# Editing a nanobody against a Nostoc helix-turn-helix regulator

The target was a helix-turn-helix transcriptional regulator from Nostoc, possibly just one domain of it. The site was a mostly helical surface with a few loop residues.

Target sequence: MHKHYHFARAFKVTHGLSPYQYVLRCRLELAQQLLQNQKRSLVQVAVEAGFGNQNHMTSVFQRMLNTTPKRSQQEMSNILDHT

Starting nanobody: QVQLQESGGGLVMTGGSLRLSCAVSGRTIDYFTMAWFRQAPGKEREFVSGMRIILEITYSADSVKDRFTISRDKTKNTVYLQMNSLKPEDTAVYYCAALRVGSGDDISEPSDYNYWGQGTQVTVSS

Structure prediction before any mutation:
């Protein structure tokens, strides 16, 4: 059964971004999701998220999120275990 | 701990504008999809607008998409809802909500959201 009511639209806020910058943002979101798993190394996250290497991932985090992957991973561990 | 606090509600005439704010403490908004919901008396809480913060993708209910705009200010760790051309049917308590990235794709489902504010009243008079 299909539900088609009041569906939200994507892409309204992405004007002015190049396709490359948009892809980088998608990689950032995936990296944040992967960082929730405390057993993955930062190198593994960088490869799996499509940055290729940890240095590139870190530079994109600093530029776009004003943080680092390590800091983000530490903060995620502090909020995931609460009931 | 993550806390959300709405502000900016009030009484406004039909056709007027308001800007709601949702200040987030405890974590950067980059960890979340942020959204606004509203609830009028006797009705269920309904989705108004949301934003996947990292992607800067926004979503809006059809009834408000030409009048309401969600935005954010990372330096203040705050999300806004600019409400223009207000109508009496926009009268409701407006809630800010946060959903951790990776928790699902249905931005419009209230039960998916991890954190909620206490709400701010918006009243639009004729």

All structures and outcomes here were computed, and none was checked by experiment. Numbering runs sequentially along each chain rather than following an antibody scheme. Edits were made in the binder, mostly or wholly within its three binding loops (CDR1–3), and each trial was compared with the baseline, the best design so far. The starting design had no reliable pose on the target.

## 1. Positions 55 and 100

For the variant with L to Y at position 55 and R to A at position 100, predicted binding strength shrank. Neither version settled into a credible pose, so contacts could not explain the loss.

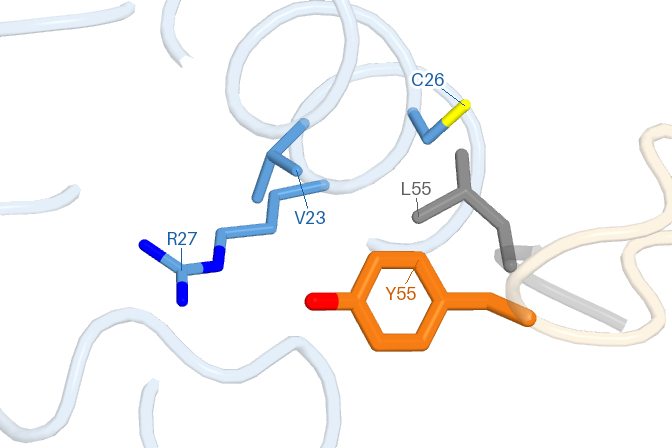
L to Y at position 55 near target V23, C26 and R27, with the old binder overlaid on the new pose (old side chain gray, new orange, target blue). Each close-up shows one of several predicted models, with close polar atoms joined by dashes; the text follows the consensus of the predictions, so the two can differ.

## 2. Positions 28 and 55

After T to Y at position 28 and L to E at position 55, the binder was predicted to bind more loosely. Its placement remained uncertain, offering no structural explanation.

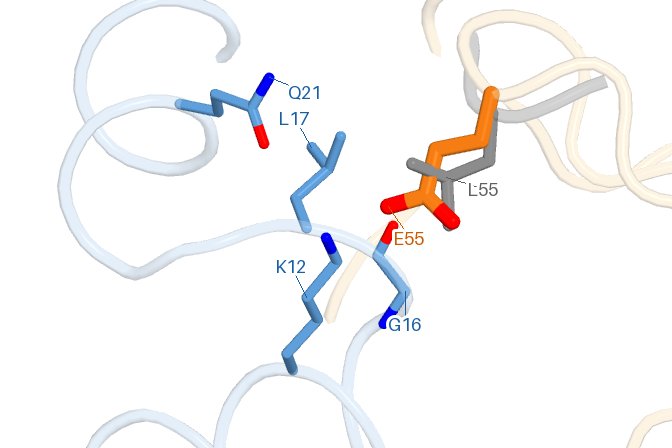
L to E at position 55 near target K12, G16, L17 and Q21, with the old binder overlaid on the new pose.

## 3. Positions 30 and 55

D to N at position 30 and L to I at position 55 were expected to strengthen the complex. A defined pose appeared: I55 in CDR2 packed against the target's R25, C26 and E29, while N30 in CDR1 grazed target Q32 and L65. Isoleucine branches closer to the backbone than leucine and may have fitted this helix better, though removing the charge at 30 could also have helped. This became the baseline.

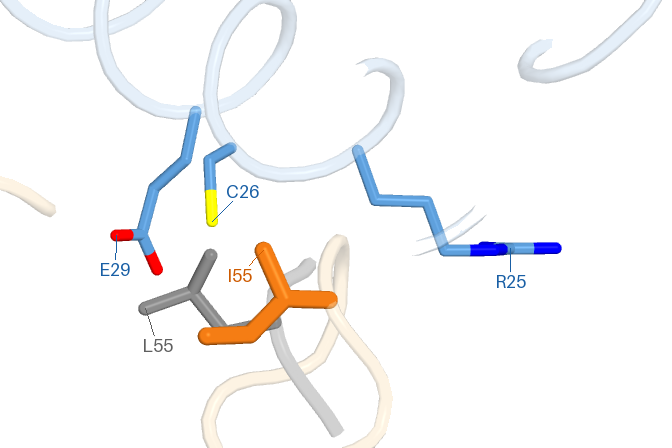
L to I at position 55, with target R25, C26 and E29.

## 4. Positions 101 and 102

With V to I at position 101 and G to L at position 102, predicted binding weakened. In CDR3, V101 had rested on the target's E29, Q32 and Q33, its backbone hydrogen-bonding to target Q36, while G102 skimmed Q33. The variant had no dependable pose, perhaps because two larger side chains crowded the helix.

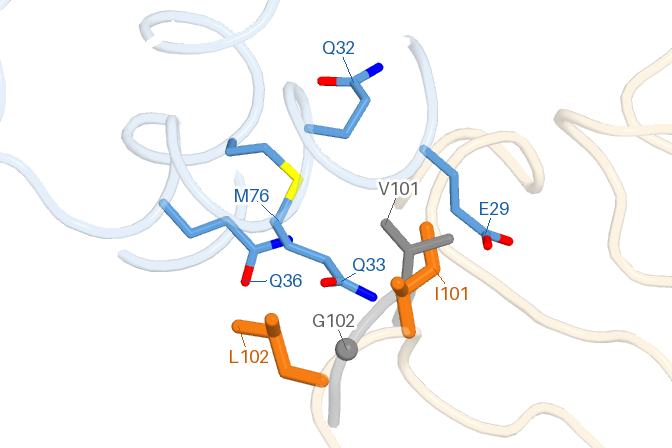
V to I at position 101 and G to L at position 102, with target E29, Q32, Q33 and Q36.

## 5. Positions 31 and 115

After Y to H at position 31 and Y to S at position 115, the binder was predicted to bind far more loosely. Y31 in CDR1 had lain against the target's Q32, S72, E75, M76 and I79 and hydrogen-bonded to E75. Y115 in CDR3 had packed on target I79 and bonded to its backbone. The pose became uncertain, plausibly because the smaller replacements could not cover the same surface.

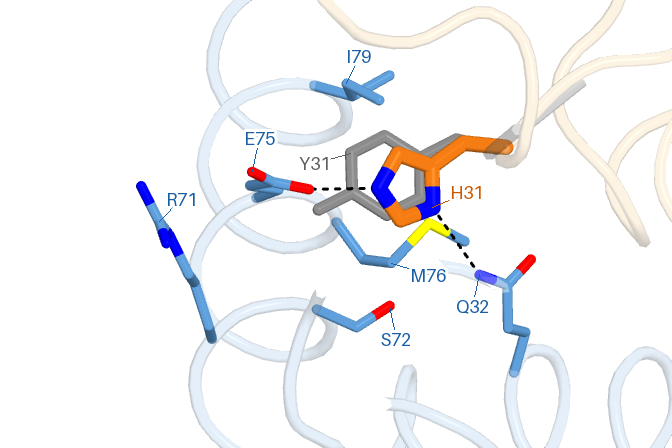
Y to H at position 31, with target Q32, S72, E75, M76 and I79.

## 6. Positions 52 and 100

R to Y at position 52 and R to D at position 100 were expected to weaken the complex greatly. R52 in CDR2 had formed a salt bridge with the target's E29, and R100 in CDR3 had leaned on target I79 and L80. No reliable pose remained. Tyrosine cannot replace the charge pair, and aspartate suits greasy neighbors poorly, so either edit could have been responsible.

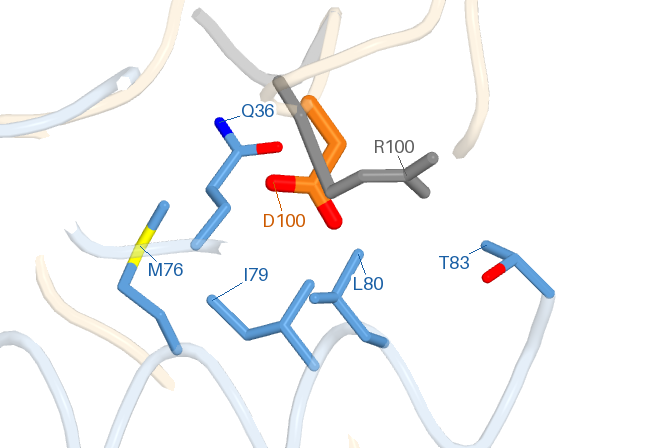
R to D at position 100 near target M76, I79 and L80, with the variant overlaid on the earlier pose.

## 7. Positions 27 and 57

For the variant with R to Y at position 27 and I to V at position 57, predicted binding strength grew substantially. R27 in CDR1 had packed on the target's E75 and I79 and hydrogen-bonded to the E75 backbone. Y27 gave up that bond but extended the packing to target N78, suggesting that a broad ring suited this helix. In CDR2, V57 only brushed target V13 and Y22, where I57 had packed, and lightly met T14. The binder's R100 also lost target I79. Both edits entered the baseline.

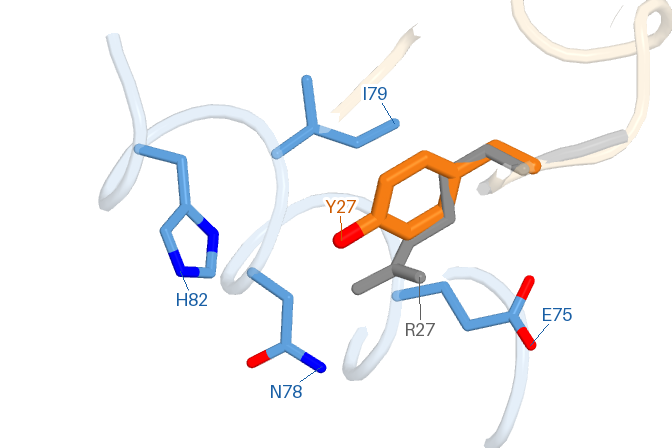
R to Y at position 27, with target E75, N78 and I79.

## 8. Positions 102 and 106

After G to P at position 102 and D to V at position 106, the binder was predicted to bind much more loosely. P102 gained packing on the target's E29 and a backbone hydrogen bond to Q33, while V106 lost aspartate's faint contact with target Y5 and F7. The binder's Y27 and F32 gained contacts too, but Y31 left target I79 and V101 lost its bond to target Q36. Rigid proline may have shifted CDR3 at a cost the new contacts could not repay.

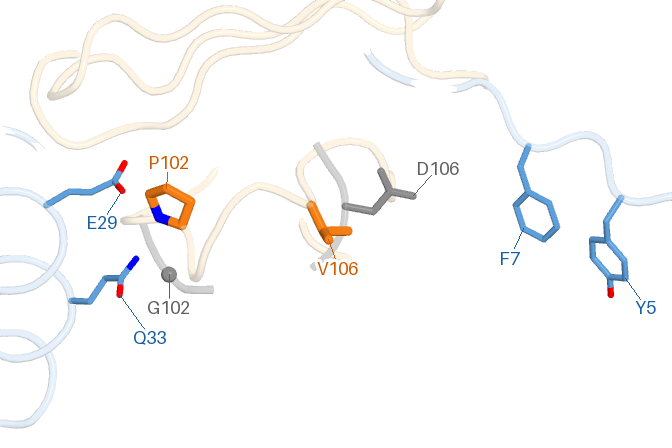
G to P at position 102 and D to V at position 106, with target Y5, F7, E29 and Q33.

## 9. Positions 54 and 58

I to L at position 54 and T to S at position 58 were expected to weaken the complex sharply. In CDR2, L54 kept isoleucine's backbone bond to the target's R25 and its packing on L28, E29, Q32 and L65. S58 even added hydrogen bonds to target V13 and H15. The contacts did not explain the decline.

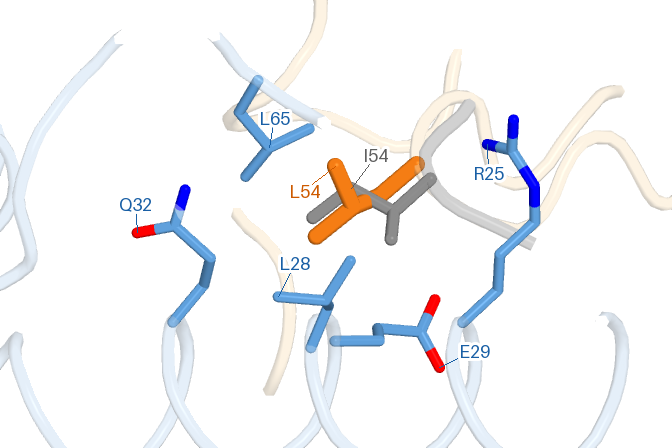
I to L at position 54, with target R25, L28, E29, Q32 and L65.

## 10. Positions 27 and 56

With Y to R at position 27 and E to G at position 56, predicted binding strength fell steeply. R27 regained its bond to the target's E75 backbone but packed only on I79. In CDR2, glycine removed E56's salt bridge with target R25. Losing the ring, the charge pair or both probably mattered.

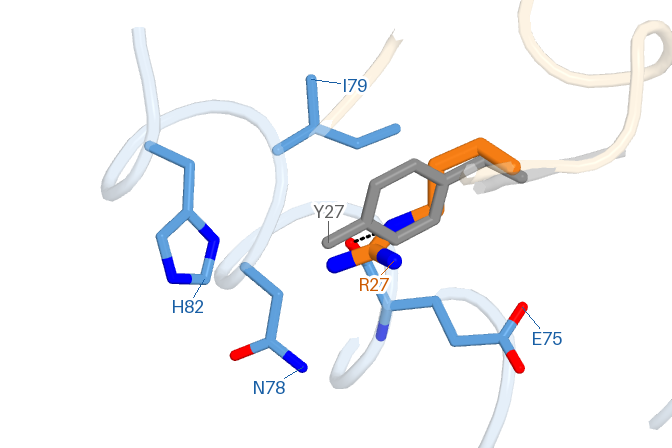
Y to R at position 27, with target E75, N78 and I79.

## 11. Positions 100 and 115

After R to L at position 100 and Y to M at position 115, the binder was predicted to bind more tightly. R100 had packed only on the target's L80, whereas L100 reached Q36, M76, I79 and L80, a largely hydrophobic patch that plausibly preferred leucine. M115 made no lasting contact, but Y115 had by then only grazed target I79 and T83. The binder's V2 and F32 also settled onto target I79. This became the baseline.

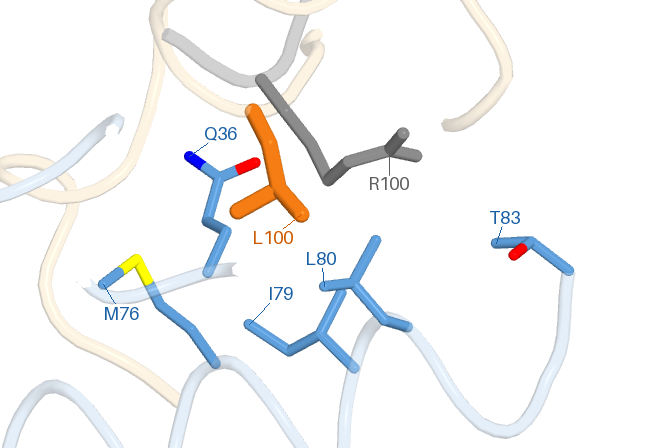
R to L at position 100, with target Q36, M76, I79 and L80.

## 12. Positions 54 and 100

I to M at position 54 and L to Y at position 100 were expected to weaken the complex greatly. I54 had packed on the target's R25, L28, E29 and Q32, and L100 on the patch around target M76. The variant could not be placed reliably, perhaps because flexible methionine or bulky tyrosine fitted poorly.

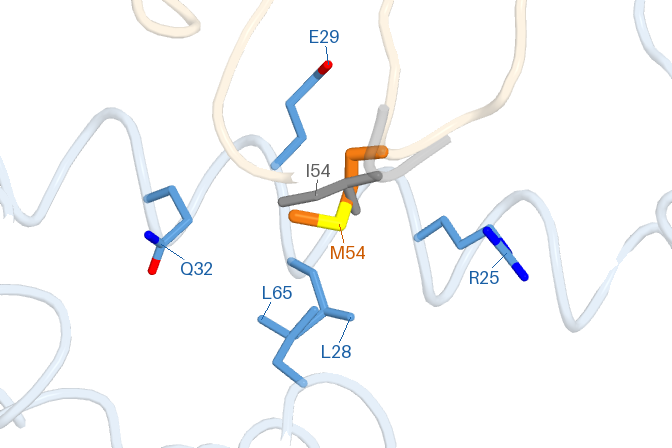
I to M at position 54, with target R25, L28, E29 and Q32.

## 13. Positions 54 and 55

For the variant with I to Q at position 54 and I to A at position 55, predicted binding strength shrank drastically. The two isoleucines had covered the target helix from R25 to Q32. No credible pose survived, probably because polar glutamine and tiny alanine stripped away hydrophobic packing.

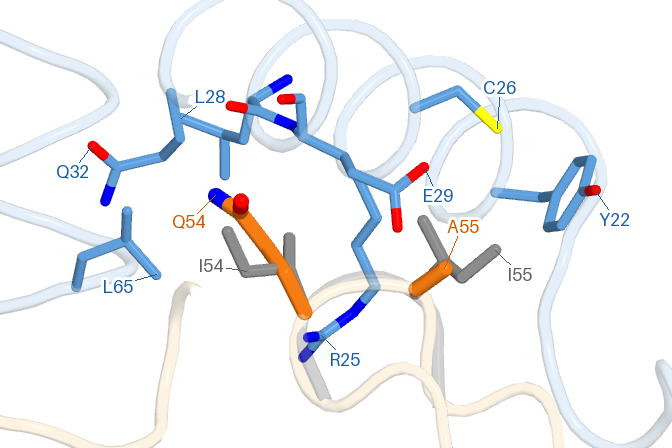
I to Q at position 54 and I to A at position 55 near target R25, C26, L28 and E29, with the variant overlaid on the earlier pose.

## 14. Positions 27 and 56

After Y to R at position 27 and E to G at position 56, now on the newer baseline, the binder was predicted to bind more loosely. R27 again traded packing on the target's E75 for a bond to its backbone. Here E56 had only brushed target L17 and R25, so no salt bridge was lost. The binder's I54 swapped target E29 for L65, I55 gained target Y22, and binder R72 came near target R25, a potentially repulsive pairing.

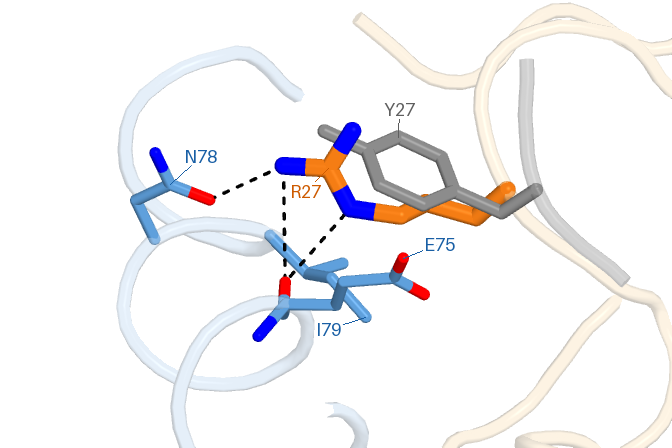
Y to R at position 27, with target E75, N78 and I79.

## 15. Positions 56 and 57

E to P at position 56 and V to A at position 57 were expected to weaken the complex severely. Light touches gave way to packing, P56 on the target's L17 and A57 on its K12. The binder's N30, I54 and I55 gained contacts as well, although I54 left target Q32. Proline may have distorted CDR2, but the contacts gave no clear explanation.

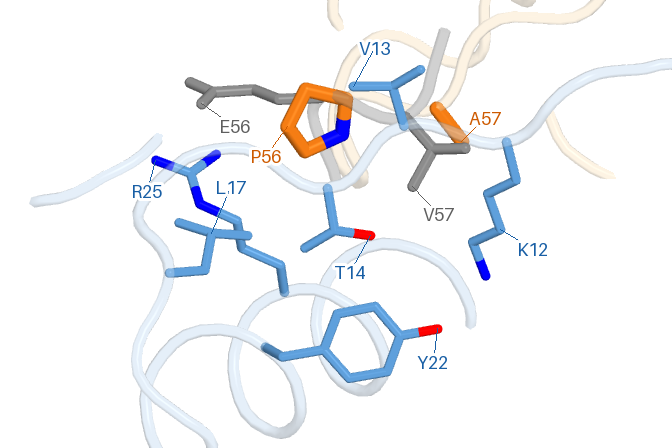
E to P at position 56 and V to A at position 57, with target K12, L17, Y22 and R25.

## 16. Positions 54 and 59

With I to Q at position 54 and Y to W at position 59, predicted binding strength dropped sharply. Y59 in CDR2 had rested on the target's A10, and I54 on the helix around target L28. The pose again became uncertain with glutamine at 54, suggesting a need for hydrophobic packing, though tryptophan's bulk could have contributed.

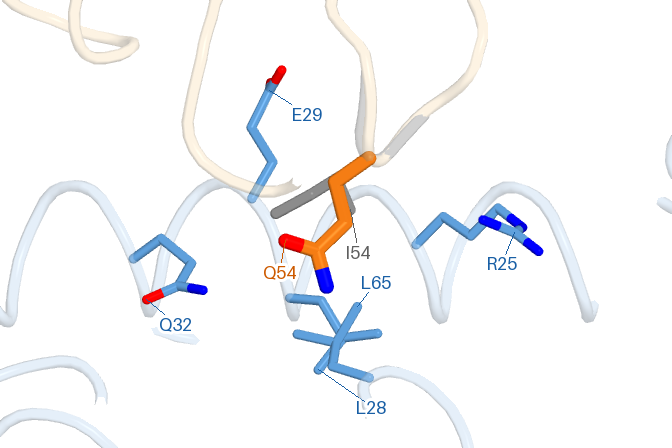
I to Q at position 54 near target R25, L28, E29 and Q32, with the variant overlaid on the earlier pose.

## 17. Positions 27 and 55

After Y to L at position 27 and I to L at position 55, the binder was predicted to bind more loosely. Both leucines kept their predecessors' partners: target E75 and I79 for L27, and target R25, C26 and E29 for L55. The binder's I54 and E56 gained packing, while its V2 lost target I79. Side-chain shape may have mattered more than which residues touched.

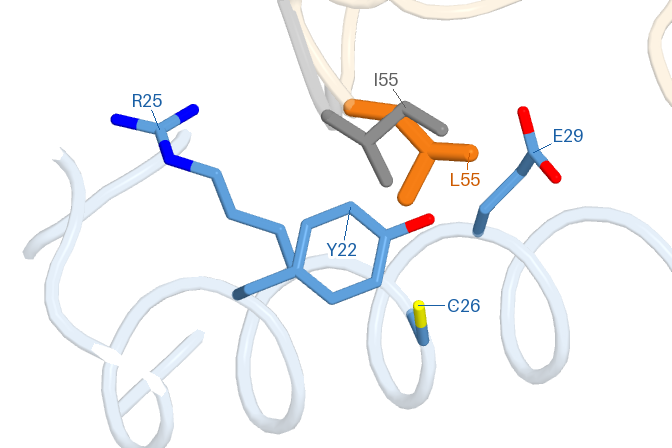
I to L at position 55, with target R25, C26 and E29.

## What this target wants from a binder

The best design came from trial 11 and carried Y27, N30, I55, V57, L100 and M115. It was predicted to bind far better than the start, with a confidently modelled interface.

Final nanobody: QVQLQESGGGLVMTGGSLRLSCAVSGYTINYFTMAWFRQAPGKEREFVSGMRIIIEVTYSADSVKDRFTISRDKTKNTVYLQMNSLKPEDTAVYYCAALLVGSGDDISEPSDYNMWGQGTQVTVSS

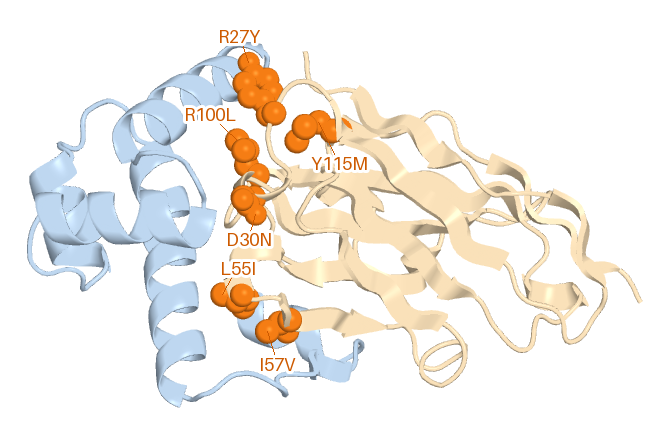
The final complex, with the target pale blue, the binder pale orange and side chains that differ from the start as orange spheres.

Because edits came in pairs, individual preferences remained inferences. Along the target helix from R25 to Q36, the predictions favored compact, branched side chains at binder positions 54, 55 and 101 (I, I and V), with backbone hydrogen bonds from 54 to target R25 and from 101 to target Q36. They also favored keeping the binder's R52 opposite target E29.

On the target helix from S72 to L80, they favored tyrosines at binder positions 27 and 31, the latter bonding to target E75, and leucine at 100 against target M76, I79 and L80. The binder's V2 and F32 added packing around target I79.

The predictions disfavored pairs of edits that replaced I54, even conservatively, put charge or extra bulk in place of the hydrophobic contacts, enlarged 101 and 102, or introduced proline at 56 or 102. Extra contacts alone did not guarantee better predicted binding.